# Shaping a minibinder against a DUF4265 protein

The target is a DUF4265 domain-containing protein from Flavobacteriaceae. Its binding site consists mostly of strands and loops, with hydrophobic patches set among many acidic side chains.

Target sequence: MNDELNNFEKILFRYYSDVLEEEVVETMWAEIIDKENGIYKLDSIPFYGPQIATDDLFLAEYDELEERLVYKETIEYSGNSIIQVVILKDGFDKEIIRERLNLINCLSEGLNKKYFSVEITKNIDYSIVKALINEYVDLDIADFAEPYLSEKHKTDLLK

Starting minibinder, 68 residues: QSFFDRLAERAQALGINLTKEEIRERPGAVFLALIRFPELGLDDEDFDRPESARARHAAYDDPYDRYR

Folding the sequences together gives this model.
Amino acid sequence: MNDELNNFEKILFRYYSDVLEEEVVETMWAEIIDKENGIYKLDSIPFYGPQIATDDLFLAEYDELEERLVYKETIEYSGNSIIQVVILKDGFDKEIIRERLNLINCLSEGLNKKYFSVEITKNIDYSIVKALINEYVDLDIADFAEPYLSEKHKTDLLK
Amino acid sequence: QSFFDRLAERAQALGINLTKEEIRERPGAVFLALIRFPELGLDDEDFDRPESARARHAAYDDPYDRYR
């Protein structure tokens, strides 16, 4: 597959962190969909907390003061969700959980030994993913947060 | 003593309002705080070399590159 870096841009996302009580940033890769109209598709799995999921379409514009492309607004939701997993038990290898998630088609991106974020694509039944992670929650090995659940994945939990 | 017990204790000692509930509920913001406030003083030996898991490009990121 010819996936060249010239088809991707780093986009600055500004958002308010209620924990830090300030505006913070995260920069992430996005695919160029229509450069003239400033349309991009998110390609990085968010680590910190902007309210956007992988494959969402969004507008970004070059900001003269920041000297970079800056997120403006989401224009189309992919239906994907983002969850955040923290390892509570010291010495536990987070790669064990990440591999099991990968086997059910959930990609993840690691930050450190204690933390990784997970993409749940819209076609995946989130109840299955949540049950997998809850095996570790029940053992007090891990916990997780659901900072960005799509409407589809919220519906999966009602059944 | 767990990592998160040590983190909560260090934050309290430094007057940073970061509770154990926030660590569990908003771990992304907590780990951003570790980068933002190095006086929390936890070892960074454990940081991965993050890369795009989607394999759409070969660029490496590290957690400091994601935070300006």
């Amino acid at each position: 597959m010819n996936d060249e870096l010239n088809n991707f841009e780093k986009i600055l996302f500004r958002y308010y962190s209620d924990v830090l009580e300030e505006e913070v940033v995260e920069t992430m890769w996005a695919e160029i969909i229509d450069k003239e109209n400033g349309i991009y598709k998110l390609d990085s799995i968010p680590f910190y907390g902007p309210q956007i999921a992988t494959d969402d379409l969004f507008l970004a514009e070059y900001d003269e003061l920041e000297e970079r492309l800056v997120y403006k607004e989401t224009i189309e939701y992919s239906g994907n969700s983002i969850i955040q997993v923290v390892i509570l038990k010291d010495g536990f290898d987070k790669e064990i959980i990440r591999e099991r998630l990968n086997l059910i088609n959930c990609l993840s991106e690691g930050l450190n030994k204690k933390y990784f974020s997970v993409e749940i694509t819209k076609n995946i039944d989130y109840s299955i993913v949540k049950a997998l992670i809850n095996e570790y929650v029940d053992l007090d090995i891990a916990d997780f947060a659901e900072p960005y659940l799509s409407e589809k994945h919220k519906t999966d939990l009602l059944k | 003593q767990s990592f998160f017990d040590r983190l909560a204790e260090r934050a309290q000692a430094l007057g940073i309002n970061l509770t154990k509930e926030e660590i569990r509920e908003r771990p992304g913001a907590v780990f951003l705080a570790l980068i933002r406030f190095p006086e929390l003083g936890l070892d960074d030996e454990d940081f991965d070399r993050p890369e795009s898991a989607r394999a759409r490009h070969a660029a490496y990121d590290d957690p400091y590159d994601r935070y300006r």

Structures and outcomes alike are computed here, not measured in an assay. Each step mutates the best design so far and is compared with it; mutations carry forward only where stated.

## The binder's loops and helix 3

Problem 1. Binder K20, in helix 2, has no steady target contact, while loop residue F47 rests against target L111. What does K20A+F47D do?

Solution. The variant ranks worse, and its position on the target is uncertain. Putting a charge against hydrophobic L111 may be costly, though K20A could contribute.

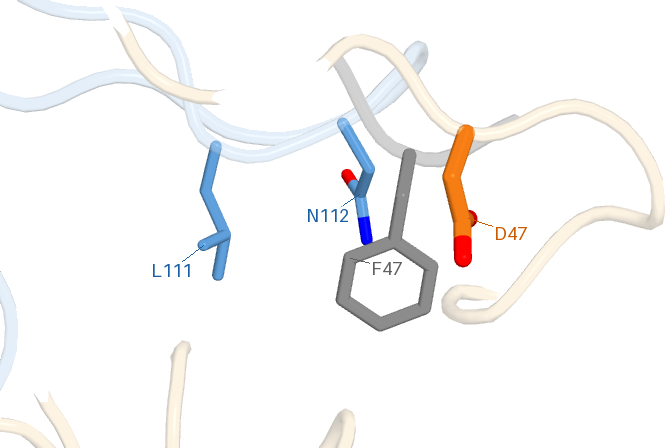
F47D beside target L111 and N112, with the old side chain gray, the new one orange and target residues blue. Only one of the repeated predictions is pictured each time, with dashes for its possible hydrogen bonds; the description keeps to bonds found in a majority of the models.

Problem 2. Binder loop residue L18 grazes target V19. How does L18V fare?

Solution. It is predicted to bind better and is carried forward. Valine also just grazes V19, and some contacts elsewhere disappear, including binder R26's salt bridge to target D18. The contacts do not explain the gain.

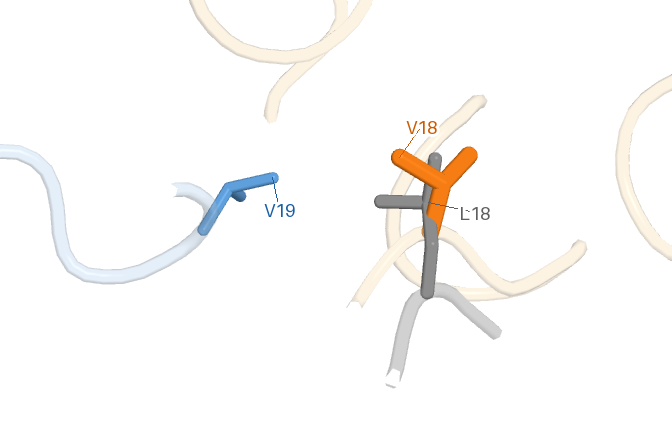
L18V beside target V19.

Problem 3. Binder R36, in helix 3, forms a salt bridge with target E22. Loop residue H57 lies against target F8 and W29 and hydrogen-bonds to D43. What follows from R36E+H57M?

Solution. The design ranks far worse, with no reliable placement. Glutamate facing E22 plausibly turns attraction into repulsion, and methionine cannot reproduce histidine's hydrogen bond.

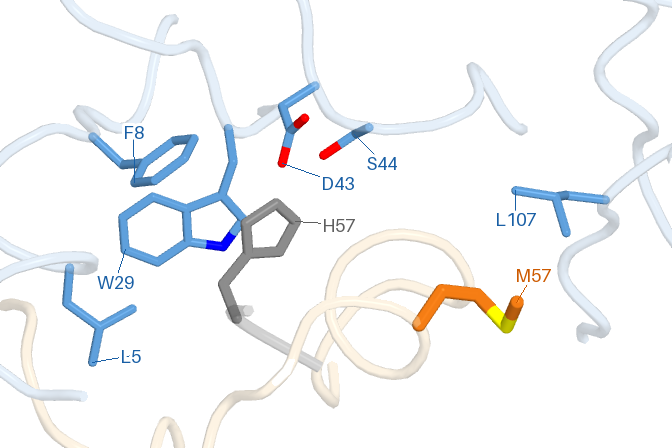
H57M laid onto the earlier design's pose, near target F8, W29 and D43.

Problem 4. Binder H57 still touches target F8, W29 and D43, while loop residue Y67 brushes target V25 and Y48. How does H57F+Y67H compare?

Solution. It ranks about the same. The binder shifts, and neither new residue holds a steady contact. Histidine thus seems dispensable at 57, which tentatively points to R36E in the previous step.

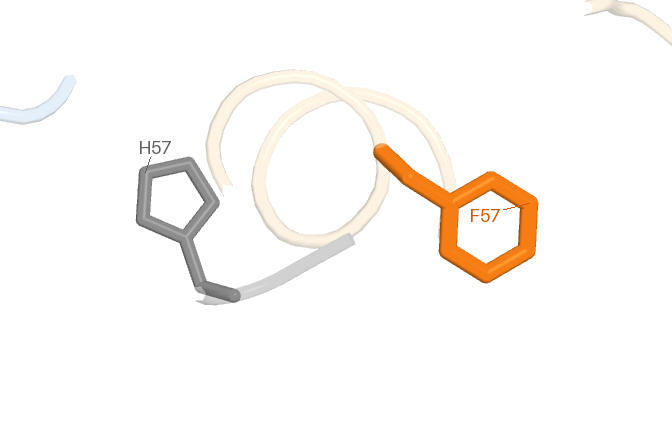
H57F, with the old binder laid onto the new pose.

Problem 5. In the binder's loops, F37 leans on target L20 and A58 has no steady partner. What is the effect of F37Y+A58P?

Solution. This variant is expected to be a stronger binder, and both mutations are kept. Y37 retains L20 and adds a hydrogen bond to target E22. P58 sits against target W29 and makes a backbone hydrogen bond to it, while binder E51 gains a salt bridge to target R98. Tyrosine's hydroxyl and proline's stiffening of the loop could each help.

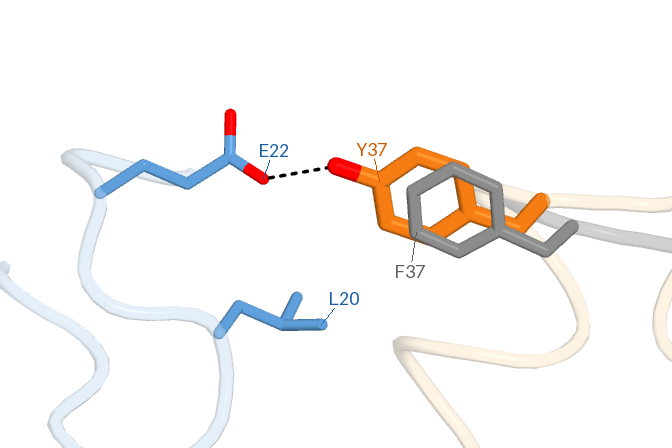
F37Y beside target L20 and E22.

Problem 6. Binder loop residue N17 hydrogen-bonds to the backbone of target V19, and the backbone of G28, in helix 3, bonds to target Q84. What happens with N17V+G28M?

Solution. It is predicted to bind far worse, and no dependable pose emerges. Methionine may crowd a spot where glycine lets the helix approach closely, and valine has no side-chain group for hydrogen bonding.

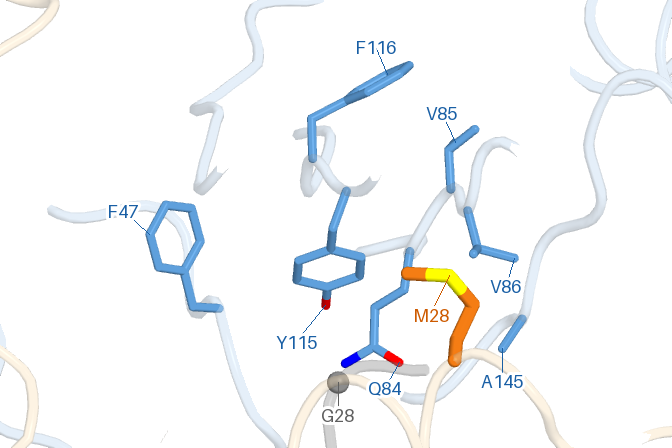
G28M laid onto the earlier design's pose, near target Q84, V86 and Y115.

## The long loop after helix 3

Problem 7. Binder E45 lightly touches target K113 and K114, and P58 holds target W29. Where does E45D+P58A rank?

Solution. It ranks worse. D45 only skims target N112, A58 has no steady contact, and the links from binder Y37 to target E22 and binder E51 to target R98 vanish. This suggests that proline helps organize the interface, although E45D prevents a clean attribution.

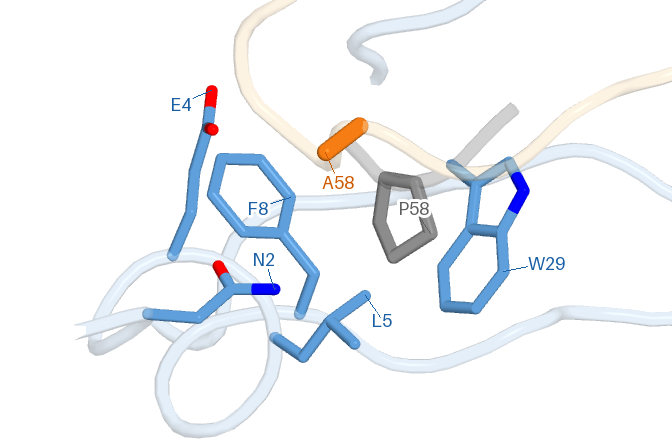
P58A near target L5, F8 and W29.

Problem 8. Binder A53 lies against target E109 and makes a backbone hydrogen bond to it; D65 forms a salt bridge with target K10. What does A53Y+D65Y do?

Solution. The pair is predicted to destabilize the complex. Y53 meets target N102 and L107 instead. Y65 touches and hydrogen-bonds to K10, and its backbone bonds to target T27. These contacts may not repay the lost salt bridge and the lost packing of binder F47 and D48 against target L111.

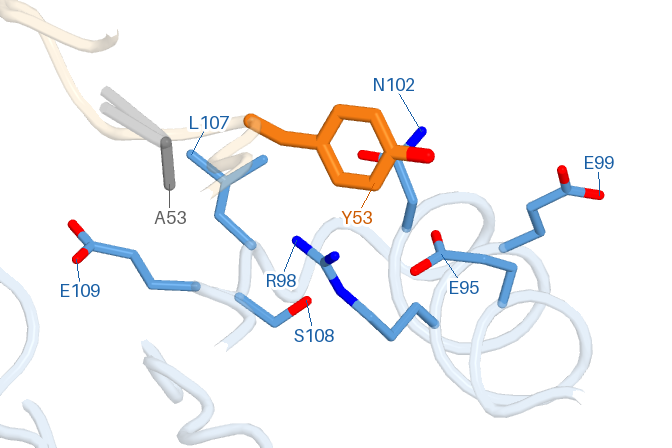
A53Y near target N102, L107 and E109.

## Helices and loop against the target's strands

Problem 9. Binder F31, in helix 3, nestles among target V86, L111, N112, K114 and Y115. Loop residue D46 grazes target N112 and K113. How does F31L+D46L fare?

Solution. It is expected to be a much weaker binder. L31 keeps only Y115, while L46 makes glancing contact with L111, N112 and K113. Leucine may be the wrong shape to span this patch, though removing the aspartate could also matter.

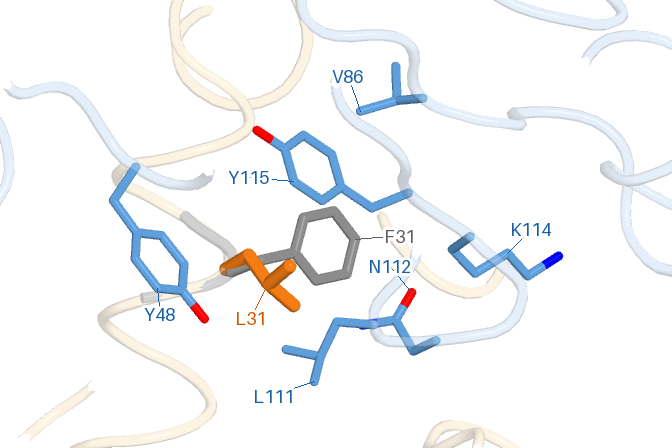
F31L among target V86, L111, N112 and Y115.

Problem 10. Binder F31 occupies that same patch, and loop residue D65 pairs with target K10. What about F31E+D65G?

Solution. The variant ranks far worse and cannot be placed with confidence. Partly burying a charge near target L111 and Y115 is probably costly, while glycine gives up a salt bridge and may loosen the loop.

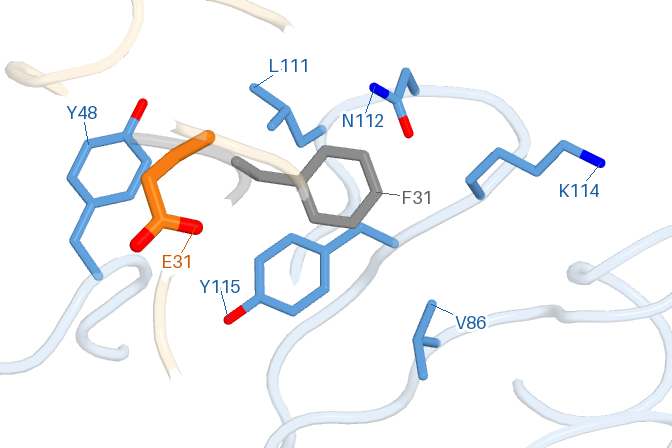
F31E laid onto the earlier design's pose, near target L111, N112 and Y115.

Problem 11. Binder P58 contacts target W29. Further along the loop, R66 forms salt bridges with target E26 and E109, lies against F47 and bonds to the backbones of T27 and I45. What does P58S+R66F do?

Solution. It is predicted to bind worse. S58 merely brushes W29, and F66 just reaches target Y48. Phenylalanine cannot sustain arginine's polar network, a likely cost alongside the loss of proline's rigidity.

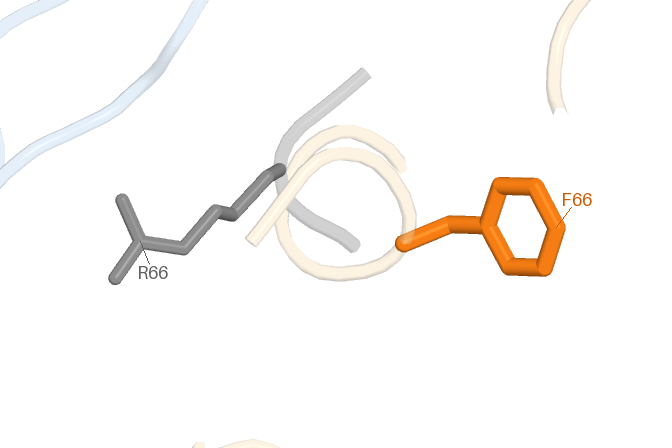
R66F, with the old binder laid onto the new pose.

Problem 12. Binder P27, in helix 3, fits against target Q84, V86, Y115 and A145. Loop residue R56 touches target F8 and forms a salt bridge with D43. How does P27I+R56Y compare?

Solution. It ranks far worse, without a trustworthy pose. Branched isoleucine may fit poorly where compact proline sits, and tyrosine lacks the charge to pair with D43. Either could be responsible.

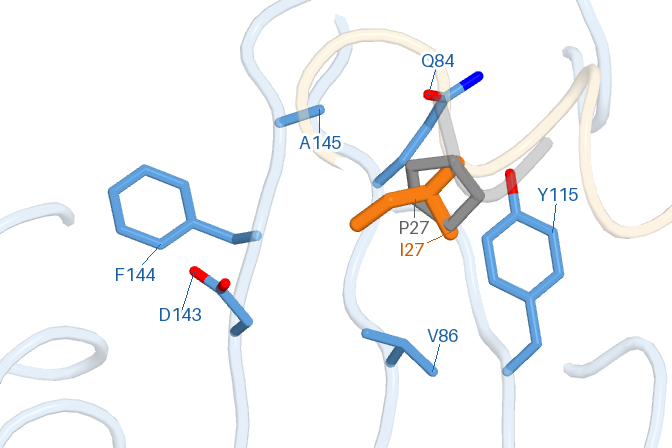
P27I near target Q84, V86, Y115 and A145.

Problem 13. In binder helix 1, F3 touches target K114, and F4 covers target V86, L88 and K114. What follows from F3E+F4L?

Solution. Predicted binding is essentially unchanged. E3 forms salt bridges with target K113 and K114 and a backbone hydrogen bond to D90, but sits near D90's like charge. L4 keeps L88 and K114 while losing V86. Gains and losses may cancel.

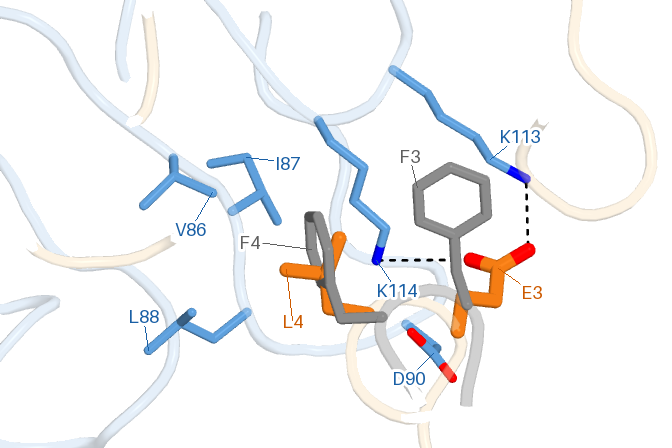
F3E+F4L near target V86, L88, D90, K113 and K114.

Problem 14. Binder F31 contacts target V86, L111, N112, K114 and Y115, whereas loop residue A55 has no steady partner. What is the effect of F31Q+A55G?

Solution. The pair is predicted to stabilize the complex and is carried forward. Q31 lies against target Y48, L111 and Y115 and hydrogen-bonds to N112; binder I35 also reaches Y48. Glutamine may suit this partly polar patch because it offers a hydrogen bond that leucine cannot, without glutamate's charge. G55 has no steady contact but could help by reshaping the loop.

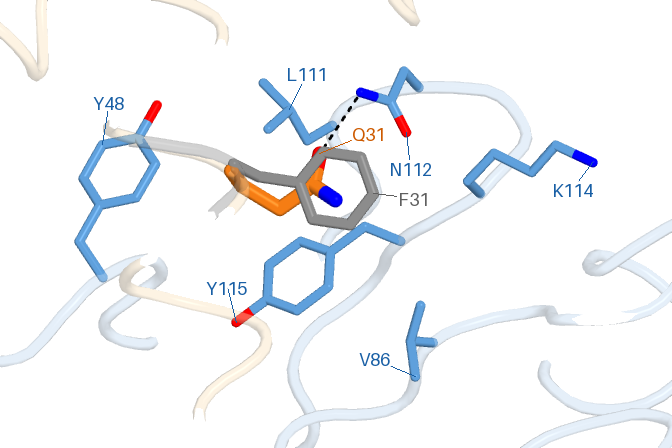
F31Q among target Y48, L111, N112 and Y115.

## The target's hydrophobic loop residues

Problem 15. Binder E22, in helix 2, rests on target V19, and A33, in helix 3, on target L20. How does E22S+A33E fare?

Solution. It is predicted to bind far worse. S22 hardly reaches V19, E33 still meets L20, and binder F4 loses target V86 and K114. A carboxylate probably suits L20 poorly, and reduced packing at V19 may add to the cost.

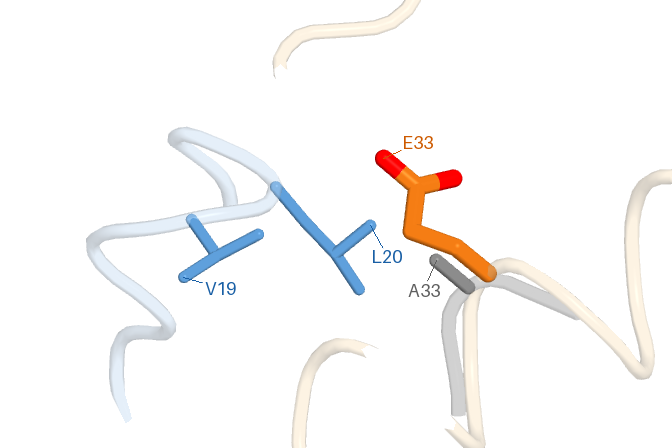
A33E beside target V19 and L20.

Problem 16. Binder F4 spans target V86, L88 and K114, while loop residue I16 makes no steady contact. What does F4L+I16L do?

Solution. The result is expected to be a weaker binder. L4 retains only L88, L16 grazes target V19, and binder F3 loses its backbone bond to target D90. Leucine seems to cover less of this surface, a loss that F3E may offset in step 13.

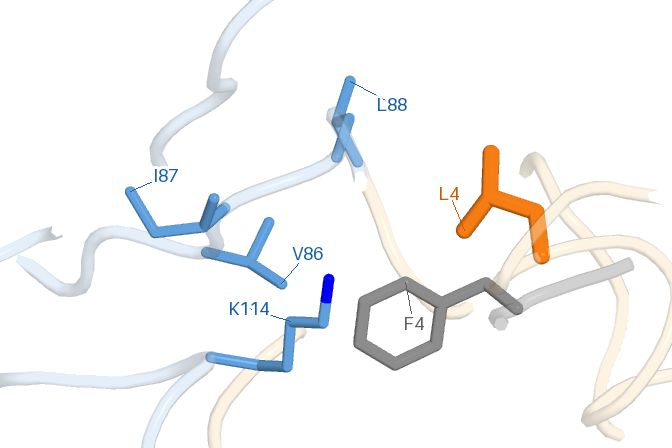
F4L near target V86, L88 and K114.

## Charged contacts and their surroundings

Problem 17. In the binder's long loop, E45 touches target N112 and bonds to the backbone of K113. Binder E51 forms a salt bridge with target R98, touches E109 and bonds to the backbone of G110. Where does E45Y+E51Y rank?

Solution. It ranks far worse. Y45 has no steady contact, and Y51 only skims E109. Bulky neutral rings apparently cannot replace these polar attachments, though each mutation's share is unknown.

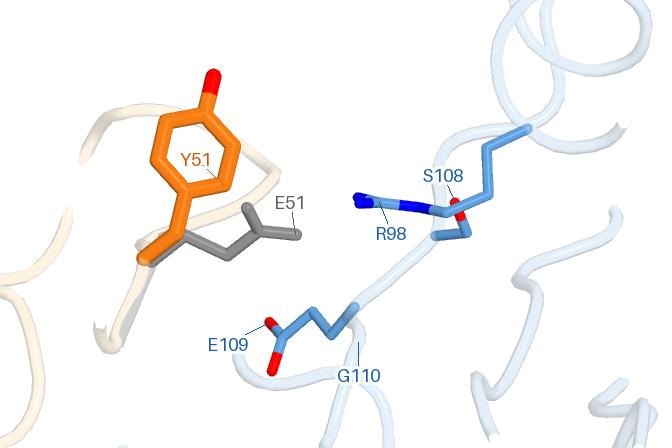
E51Y near target R98, E109 and G110.

Problem 18. The backbone of binder G28 bonds to target Q84, while binder R66 engages target E26, T27, I45, F47 and E109. What happens with G28M+R66N?

Solution. The pair is predicted to destabilize the complex greatly, leaving the binder's placement unresolved. Methionine may again crowd helix 3, and short, neutral asparagine cannot supply arginine's salt bridges.

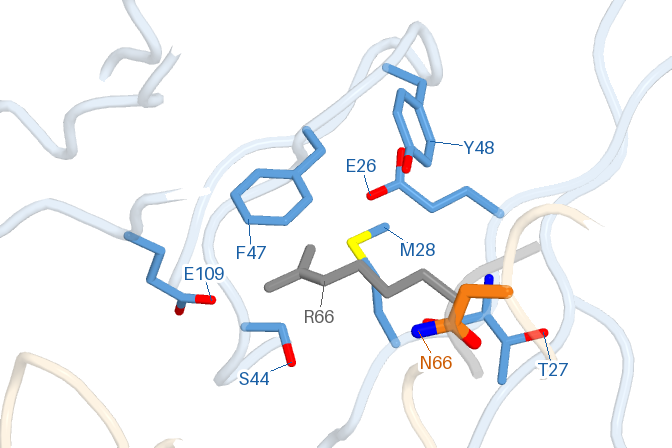
R66N laid onto the earlier design's pose, near target E26, T27, F47 and E109.

Problem 19. Binder R36 touches target L20 and pairs with E22. Binder P58 lies against target L5, F8 and W29, with a backbone bond to W29. How does R36H+P58M compare?

Solution. It is expected to be a far weaker binder, with no reliable pose. Histidine, shorter and mostly neutral, probably forfeits the salt bridge, while methionine removes proline's restraint on the loop.

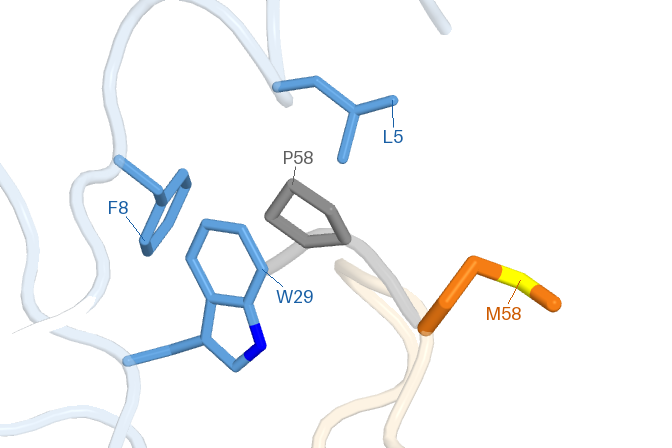
P58M near target L5, F8 and W29.

## What this target wants from a binder

The best design overall comes from step 14. It carries L18V+F31Q+F37Y+A55G+A58P, ranks far better than the start and has a confidently predicted interface.

Final sequence: QSFFDRLAERAQALGINVTKEEIRERPGAVQLALIRYPELGLDDEDFDRPESARGRHPAYDDPYDRYR

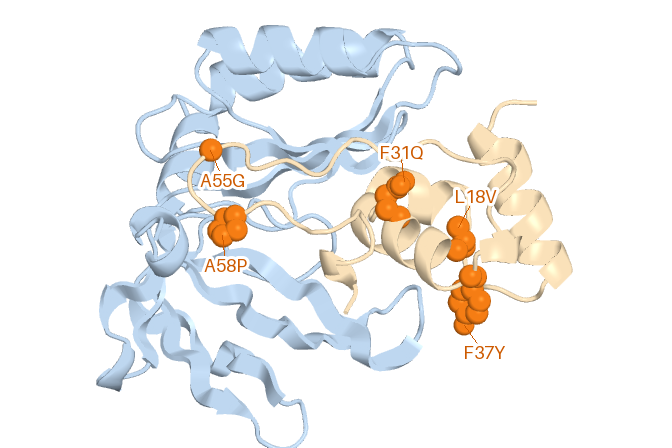
The whole final complex, with the target pale blue, the binder pale orange and side chains that differ from the start as orange spheres.

The predictions favor a closely fitted helix 3. Compact P27 and G28 sit by target V86 and Q84, and neutral, polar Q31 meets target L111, N112 and Y115. Binder A29, L32, A33 and nearby Y37 cover target V19 and L20, while positive R36 pairs with target E22. In helix 1, aromatic F4 spans target V86 and L88.

Along the long loop, they favor complementary charges: binder R54, R56 and R66 facing target acids such as D43, E26 and E109, and binder D48, E51 and D65 facing target K94, R98 and K10. Proline appears preferred at 58, against target W29.

Variants rank worse when they add bulk at binder position 28, put acids at 31, 33 or 47, replace P27 or P58, or remove the charge at 36, 51, 65 or 66. These cautions are inferences from paired mutations, since only L18V is tested alone.